Engineer: The target is the Lar family restriction alleviation protein from Dorea.

Target sequence: MKYSERLKPCPFCGKKAEFRTNTTGTNGENFKYRFNIRCRNCGMNSSHIYGVEITFRNGDFVIIEDESDKAVEEWNRRAEDGKTD

Starting minibinder: QVAVLNLPSDIDLNKEKAYELLKLLEKLKFVEISFSDFDYDKVQPIILIRYKGKLVAIYLDKEDNSLLVNVEVGGKNYVKTFPKDSEVFKLVVN

Predicted structure:
């Protein structure tokens, strides 16, 4: 399932939500990405900023931190709490 | 060997296409940049590629429907933008 399809509609306006980049960058062996979830229409933001941090070790990428699933789950919990169906 | 990591997005790139992409990028001139010059609101990182001391970060520009490709090598970052009709965009997105 595409990540964009995993996000439930905004609990306030019913429009689609998306990952919104706060900061991102590469430095040597590391990649860092900080983001929140935001409604495309009304601009409602998730309550937290989430992180992804990836490094490269022994010929492959190693995930140091990946809060993407947590971000989706917390957004969807708010959407469920704002709606009965 | 090429290493590919698909970040949370709607786009996936396999190793065969990543290798083709790297060949296309080899012949192109990139511009050195600082990440402080990035317009973060517009871009989402979607793919990481590691090959021969280079770290390639691919971003989707959601407003322009283009790709921004950042190559990090030797502590320096180099970028180039690829519009929707480019060979690079078609290889990654399609």
């Amino acid at each position: 399932m595409k990540y964009s399809e995993r996000l439930k509609p905004c609990p306030f306006c019913g429009k689609k939500a998306e990952f919104r980049t706060n900061t991102t960058g590469t430095n040597g062996e590391n990649f860092k990405y900080r983001f929140n979830i935001r409604c495309r229409n009304c601009g409602m933001n998730s309550s937290h900023i989430y992180g992804v941090e990836i490094t490269f070790r022994n010929g492959d990428f190693v995930i140091i931190e990946d809060e993407s699933d947590k971000a989706v789950e917390e957004w969807n919990r708010r959407a469920e709490d704002g709606k009965t169906d | 060997q090429v290493a590919v990591l698909n970040l949370p997005s709607d786009i996936d790139l396999n190793k065969e296409k990543a290798y083709e992409l790297l060949k296309l990028l080899e012949k192109l001139k990139f511009v050195e940049i600082s990440f402080s010059d990035f317009d973060y609101d517009k871009v989402q990182p979607i793919i990481l590629i590691r090959y021969k001391g280079k770290l390639v970060a691919i971003y989707l520009d959601k407003e322009d429907n283009s790709l921004l490709v950042n190559v990090e090598v030797g502590g320096k970052n180099y970028v180039k933008t690829f519009p929707k009709d480019s060979e690079v965009f078609k290889l990654v997105v399609n």

All structures and binding outcomes here are computed predictions, not assay measurements.

The first variant combines Asp10Lys and Phe35Arg in the binder's loops. How does it fare?

Analyst: It underperforms badly in silico, so the starting design remains the baseline. Binder Asp10 hydrogen-bonds to target Tyr3 and Ser4, while binder Phe35 lies against target Thr24, Gly25 and Thr26. With two positive side chains in their place, no reliable bound structure emerges, and either mutation could be responsible.

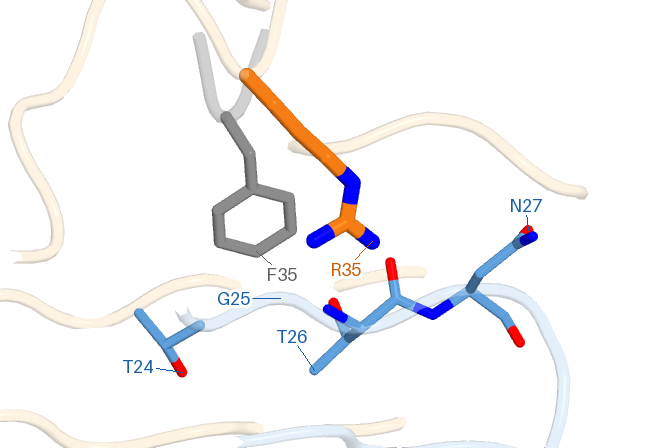
Phe35Arg is overlaid on the earlier pose near target Thr24 to Asn27, with the old side chain gray, the new one orange and target residues blue. Dashes in these pictures mark polar contacts in a single prediction; the description keeps to bonds found in a majority of the models.

Engineer: What about Leu7Arg alone, in a binder loop?

Analyst: It is predicted to be harmful and is dropped. Leucine rests against target Phe31, whereas arginine forms a salt bridge with target Asp66. Binder Pro8 and Asp10 also lose some contact. The new charge pair apparently does not repay the lost nonpolar packing.

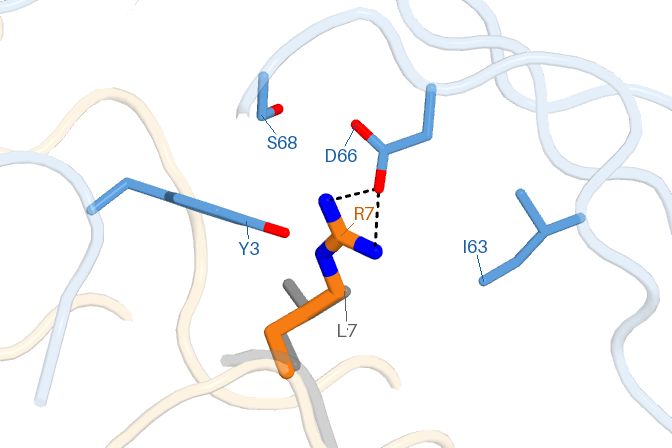
Leu7Arg is shown near target Tyr3, Ile63, Asp66 and Ser68, with the old binder overlaid on the new pose.

Engineer: And Pro8Ile in that loop, with Arg50Val on strand 2?

Analyst: The modelled interface deteriorates, so neither is kept. Isoleucine retains proline's partners and adds target Tyr33 and Phe35. Valine still meets target Phe56 and Phe61 but cannot make arginine's salt bridge to Glu29, and binder Leu7 and Tyr40 lose packing. More contact at one position need not improve the whole.

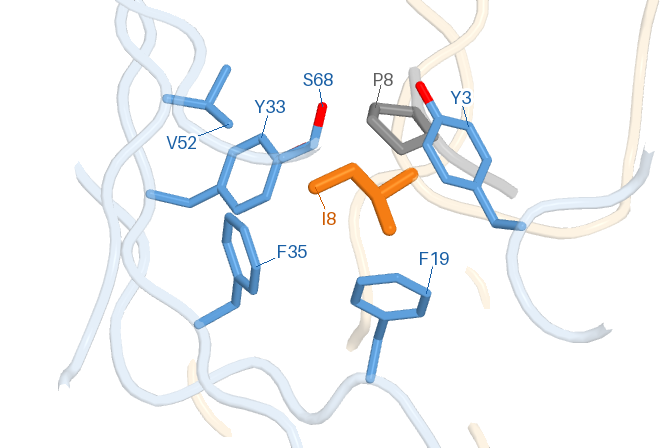
Pro8Ile is shown among target Tyr3, Phe19, Tyr33, Phe35 and Ser68.

Engineer: What does Arg50Lys do by itself?

Analyst: It outperforms the starting design in silico and becomes the baseline. Like arginine, lysine pairs its charge with target Glu29 and lays its hydrocarbon stem against target Phe56 and Phe61. The gains appear elsewhere: binder Leu7 reaches target Ile54, and binder Ala57 meets target Phe31. The smaller charged tip may let the surfaces settle together more closely.

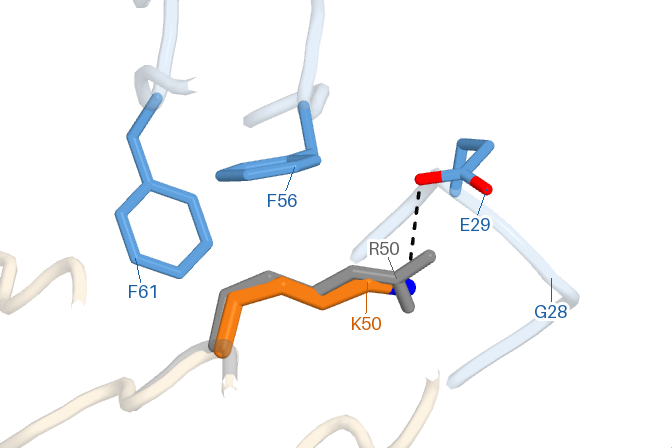
Arg50Lys is shown beside target Glu29, Phe56 and Phe61.

Engineer: With Lys50 in place, what happens with Leu48Arg and Ile49Tyr on strand 2?

Analyst: The pair is predicted to be very harmful and is discarded. Binder Leu48 sits against target Phe31, Ile54 and Phe61, while binder Ile49 only grazes that last ring. The variant has no dependable placement. Burying a charge in this hydrophobic patch is a likely cause, though the tyrosine may contribute.

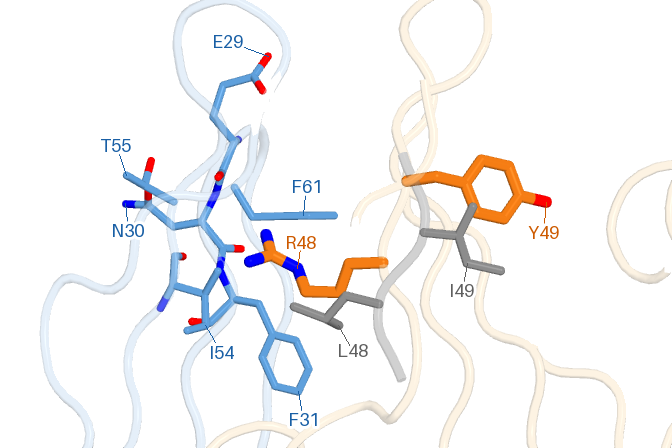
Leu48Arg and Ile49Tyr are overlaid on the earlier pose near target Phe31, Ile54 and Phe61.

Engineer: How do the loop mutations Pro8Ala and Tyr40Met do together?

Analyst: The modelled interface deteriorates sharply, and the baseline stands. Alanine loses proline's hold on target Tyr3 and Ser68, and binder Asp10 loses its hydrogen bonds to the target backbone. Methionine keeps tyrosine's contact with target Thr24 and adds Thr21. That points toward position 8 without isolating it.

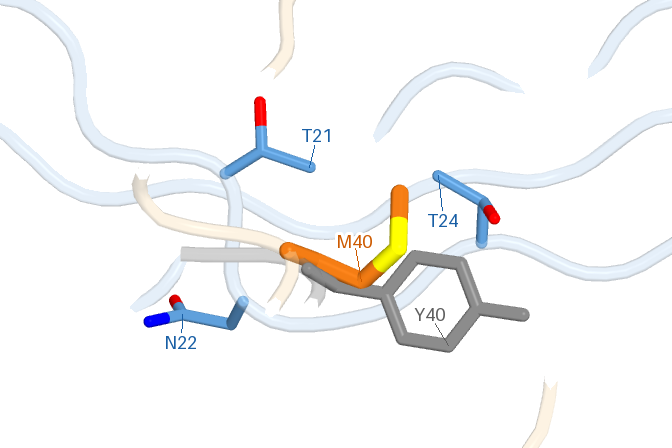
Tyr40Met is shown beside target Thr21, Asn22 and Thr24.

Engineer: What about Leu55Gln on strand 3?

Analyst: It underperforms in silico, so leucine stays. Leucine fits against target Thr26 and Phe61, which glutamine merely brushes, and binder Lys50 loses its salt bridge. A polar amide is probably a poorer neighbor for an aromatic ring and a threonine methyl group.

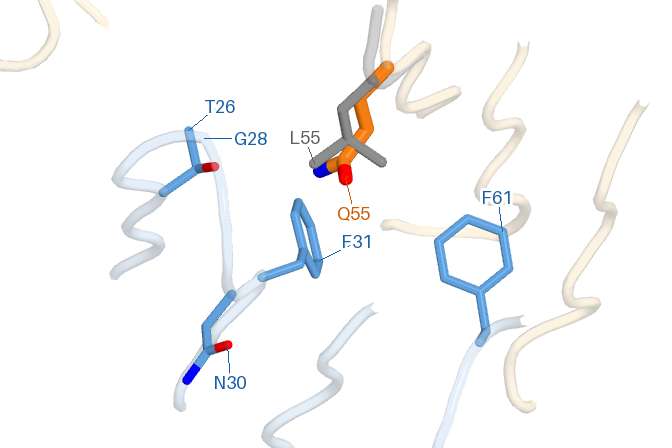
Leu55Gln is shown near target Thr26, Phe31 and Phe61.

Engineer: Back at binder position 7, what does Leu7Asn do?

Analyst: It is predicted to be severely harmful and is not adopted. The baseline leucine touches target Phe31 and Ile54, but with asparagine the binder finds no convincing docked position. The two side chains are similar in size, which suggests that nonpolar character matters here.

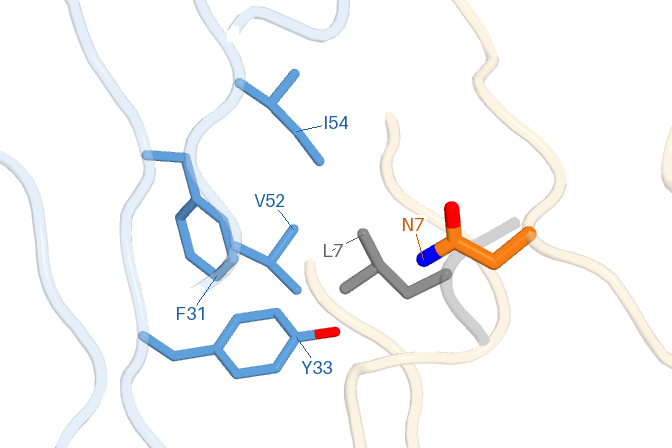
Leu7Asn is shown with target Phe31, Tyr33, Val52 and Ile54.

Engineer: And Lys62Leu, in the loop after strand 3?

Analyst: It is predicted to be harmless, but with no real gain, so lysine stays. Leucine gives up a hydrogen bond to the backbone of target Phe19 and finds no lasting partner. The salt bridges from binder Asp41 and Lys50 also disappear, so these polar links seem dispensable, at least in this variant.

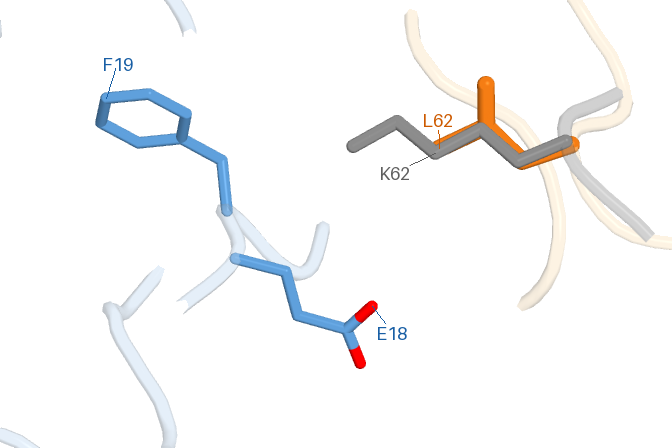
Lys62Leu is shown next to target Glu18 and Phe19.

Engineer: What follows from Pro45Ser with Ile49Thr, both on strand 2?

Analyst: The variant underperforms by a wide margin in silico and is set aside. Binder Pro45 nestles against target Phe31 and Tyr33, whereas binder Ile49 hardly reaches the target. With both made polar, no trustworthy complex is predicted. Lost packing between rings could explain that, as could a destabilized strand.

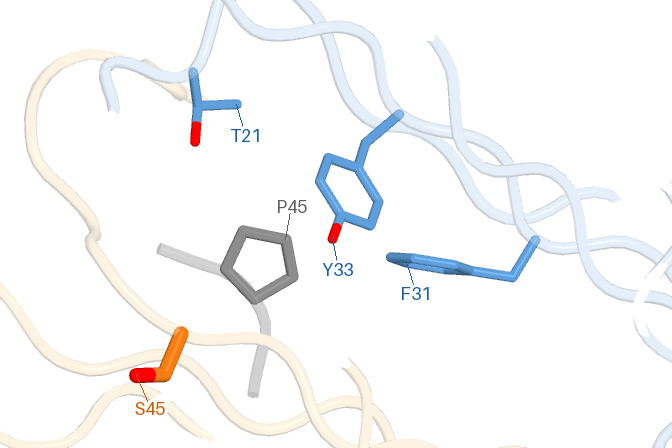
Pro45Ser is overlaid on the earlier pose near target Thr21, Phe31 and Tyr33.

Engineer: How does Leu7Val compare with the baseline?

Analyst: The modelled interface deteriorates greatly, and leucine is retained. Valine touches target Tyr33 in place of Phe31 and Ile54. It is nonpolar, but shorter and branched closer to the backbone. Taken with arginine and asparagine, this suggests that the site favors leucine's reach and shape as well as its hydrophobicity.

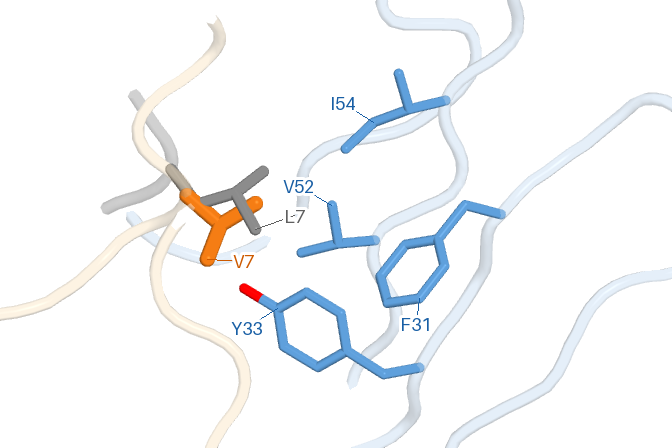
Leu7Val is shown among target Phe31, Tyr33, Val52 and Ile54.

Engineer: What about Leu48Phe together with the reversion Lys50Arg?

Analyst: They are predicted to be strongly harmful, and neither carries forward. Phenylalanine meets the same target residues as leucine, while arginine stays on target Phe56 and Phe61 without bridging to Glu29. Binder Leu7, Ala57 and Tyr59 each lose packing. The bulkier ring may hold the surfaces apart, but the reversion also undoes an earlier gain.

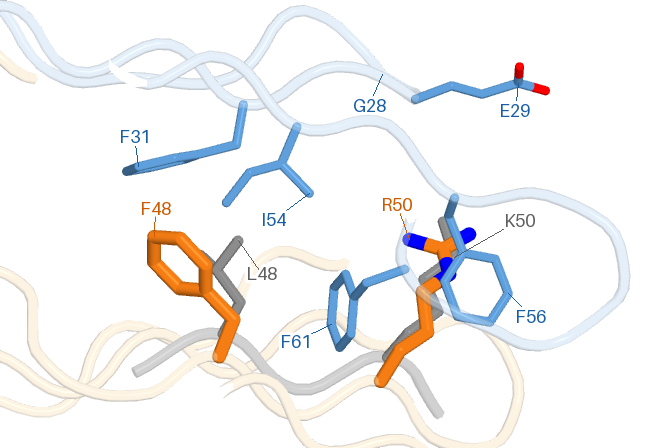
Leu48Phe and Lys50Arg are shown with target Glu29, Phe31, Ile54, Phe56 and Phe61.

Engineer: And Ile49Val with Asn70Phe, which is on strand 4?

Analyst: This variant underperforms heavily in silico and is dropped. Valine, like isoleucine, only skims target Phe61. Phenylalanine loses asparagine's faint contact with target Thr26, and binder Leu7 slips off target Ile54. These small changes do not explain so large a decline.

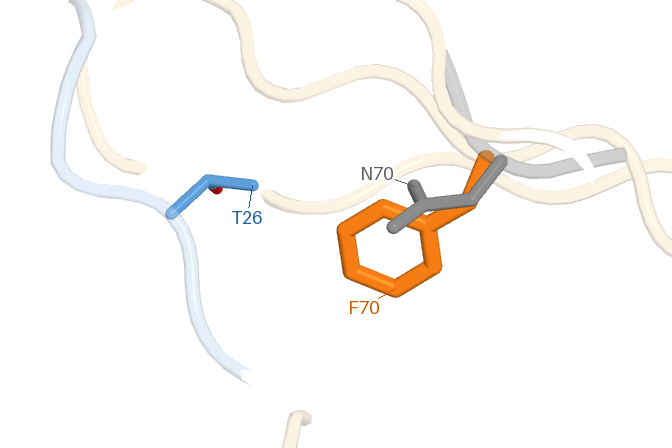
Asn70Phe is shown near target Thr26.

Engineer: What happens when Ile49Met accompanies Tyr59Gln on strand 3?

Analyst: The modelled interface deteriorates severely, leaving the baseline unchanged. Binder Tyr59 hydrogen-bonds to target Thr24 and packs against both it and target Phe31. Glutamine keeps none of this, and binder Leu7, Pro45 and Leu48 each lose a hydrophobic partner. Tyrosine's ring and hydroxyl plausibly suit this mixed surface, though the methionine's effect cannot be separated.

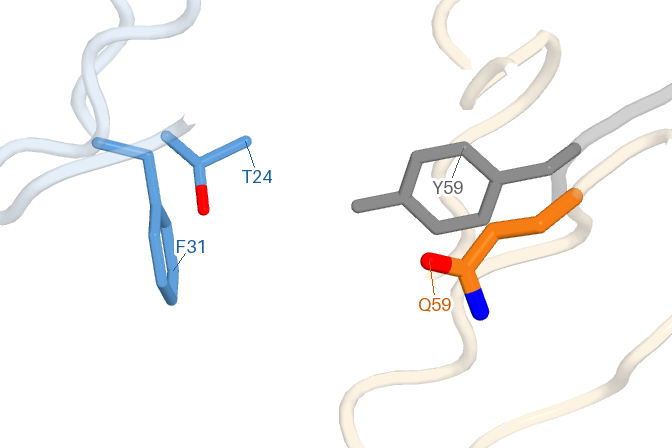
Tyr59Gln is shown beside target Thr24 and Phe31.

Engineer: How about Tyr40His with Asn70Ala?

Analyst: The combination is predicted to be highly harmful and is rejected. Tyrosine's packing against target Thr24 gives way to a glancing contact between histidine and target Thr21, and alanine loses the light touch on target Thr26. The whole binder shifts, pulling its Ala3 off target Phe56. Either smaller side chain could be behind the movement.

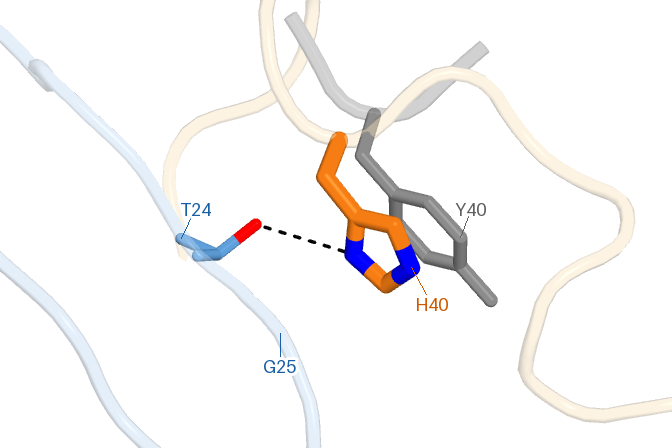
Tyr40His is shown near target Thr24 and Gly25, with the old binder overlaid on the new pose.

Engineer: What does Pro8Ser do on its own?

Analyst: It greatly underperforms in silico, so proline stays. Serine loses the packing against target Tyr3 and Ser68, and binder Asp10 loses its hydrogen bonds to target Tyr3 and Ser4. This echoes the variant containing Pro8Ala. Proline probably both supplies a nonpolar surface and shapes the loop that positions the aspartate.

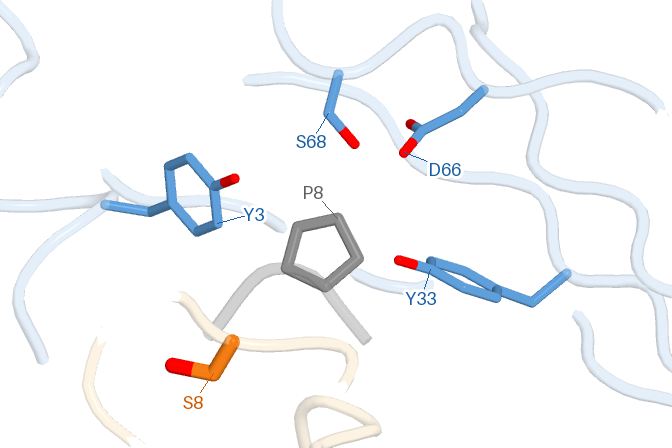
Pro8Ser is shown with target Tyr3, Tyr33, Asp66 and Ser68.

Engineer: What about Gln44Trp and Leu48Ile, both on strand 2?

Analyst: The modelled interface improves, and both join Lys50 in the baseline. Glutamine scarcely reaches target Tyr3 and Thr21, whereas tryptophan settles against target Phe19, Tyr33 and Phe35. Isoleucine keeps leucine's contacts with target Phe31, Ile54 and Phe61. A broad indole ring covering an aromatic patch is a plausible explanation, but neither mutation appears alone, so the credit belongs to the pair.

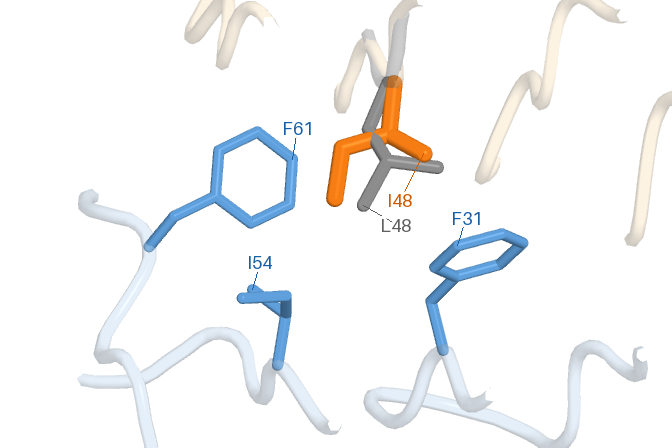
Leu48Ile is shown against target Phe31, Ile54 and Phe61.

Engineer: From that baseline, how do Ala3Trp and Leu5Gly on strand 1 fare?

Analyst: They are predicted to be very harmful and are not kept. Binder Ala3 fits against target Phe56 and Phe61, and binder Leu5 against target Ile54 and Phe61. The variant cannot be placed with confidence. Tryptophan may crowd a tight spot, while glycine removes a hydrophobic side chain and may loosen the strand.

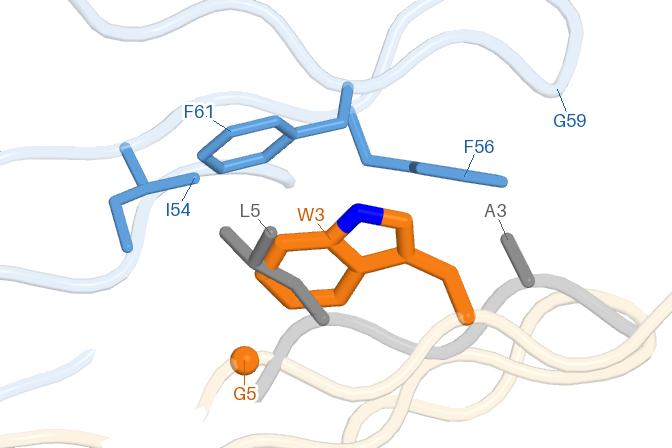
Ala3Trp and Leu5Gly are shown near target Ile54, Phe56 and Phe61.

Engineer: And the neighboring loop mutations Pro8Asp and Ser9Trp?

Analyst: The modelled interface deteriorates steeply, so the baseline holds. Serine only brushes target Tyr3, while tryptophan engages target Tyr3, Phe19, Tyr33 and Phe35 and hydrogen-bonds to Ser68. However, aspartate loses proline's packing, the binder shifts, and its Phe35, Tyr40 and Asp41 lose contacts. The new ring may compete with binder Trp44 for the same patch, although losing proline could be enough.

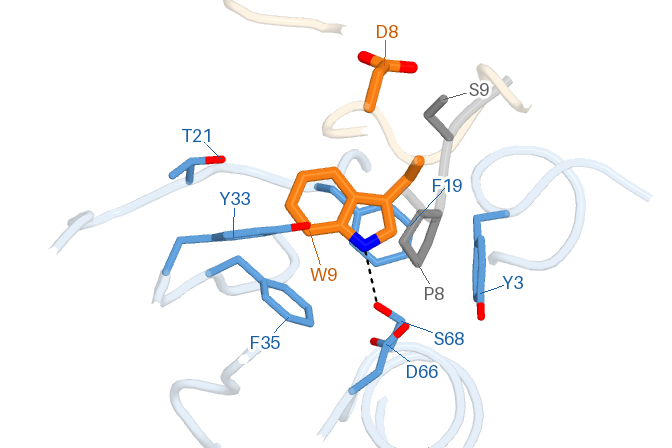
Pro8Asp and Ser9Trp are shown among target Tyr3, Phe19, Tyr33, Phe35 and Ser68.

Engineer: Which design is best overall?

Analyst: The one carrying Gln44Trp, Leu48Ile and Arg50Lys. It outperforms the starting design in silico, and its interface is predicted with confidence.

Final sequence: QVAVLNLPSDIDLNKEKAYELLKLLEKLKFVEISFSDFDYDKVWPIIIIKYKGKLVAIYLDKEDNSLLVNVEVGGKNYVKTFPKDSEVFKLVVN

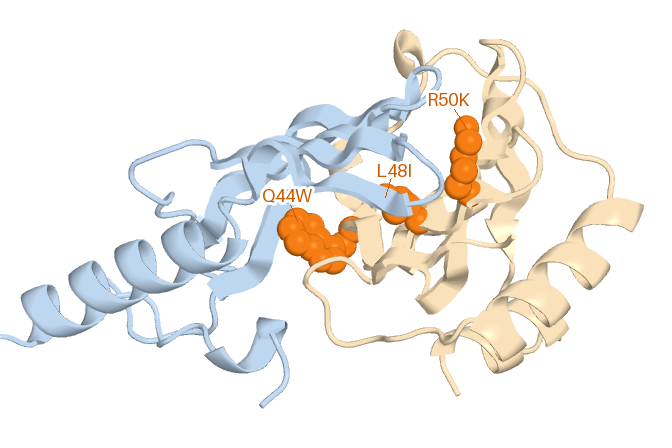
The final complex is shown with the target pale blue, the binder pale orange and the side chains changed by Gln44Trp, Leu48Ile and Arg50Lys as orange spheres.

Engineer: So what does this target want from a binder?

Analyst: The predictions favor closely fitted nonpolar side chains over target Phe31, Ile54, Phe56 and Phe61. The binder supplies Ala3, Leu5, Leu7, Pro45, Ile48 and Leu55, with Lys50 at the edge, where its charge can meet target Glu29. The aromatic patch of target Phe19, Tyr33 and Phe35 accommodates binder Trp44, favored together with Ile48.

Along target Thr21 to Thr26, the best model uses the rings of binder Phe35, Tyr40 and Tyr59, supported by hydrogen bonds from binder Tyr59, Asn70, Asn77 and the Val43 backbone. Binder Pro8 and Asp10 hold the target's N-terminal end, while binder Lys62 tolerates leucine.

Single mutations give the clearest support for leucine at binder positions 7 and 55, proline at 8 and lysine at 50. The predictions argue against polar or charged replacements within the hydrophobic contacts, and against shortening Leu7. Paired mutations add less certain warnings about extra bulk at positions 3 and 48, replacing the interface aromatics, and changing Ile49 despite its slight contact. New contacts look most useful when the existing packing and the binder's position survive.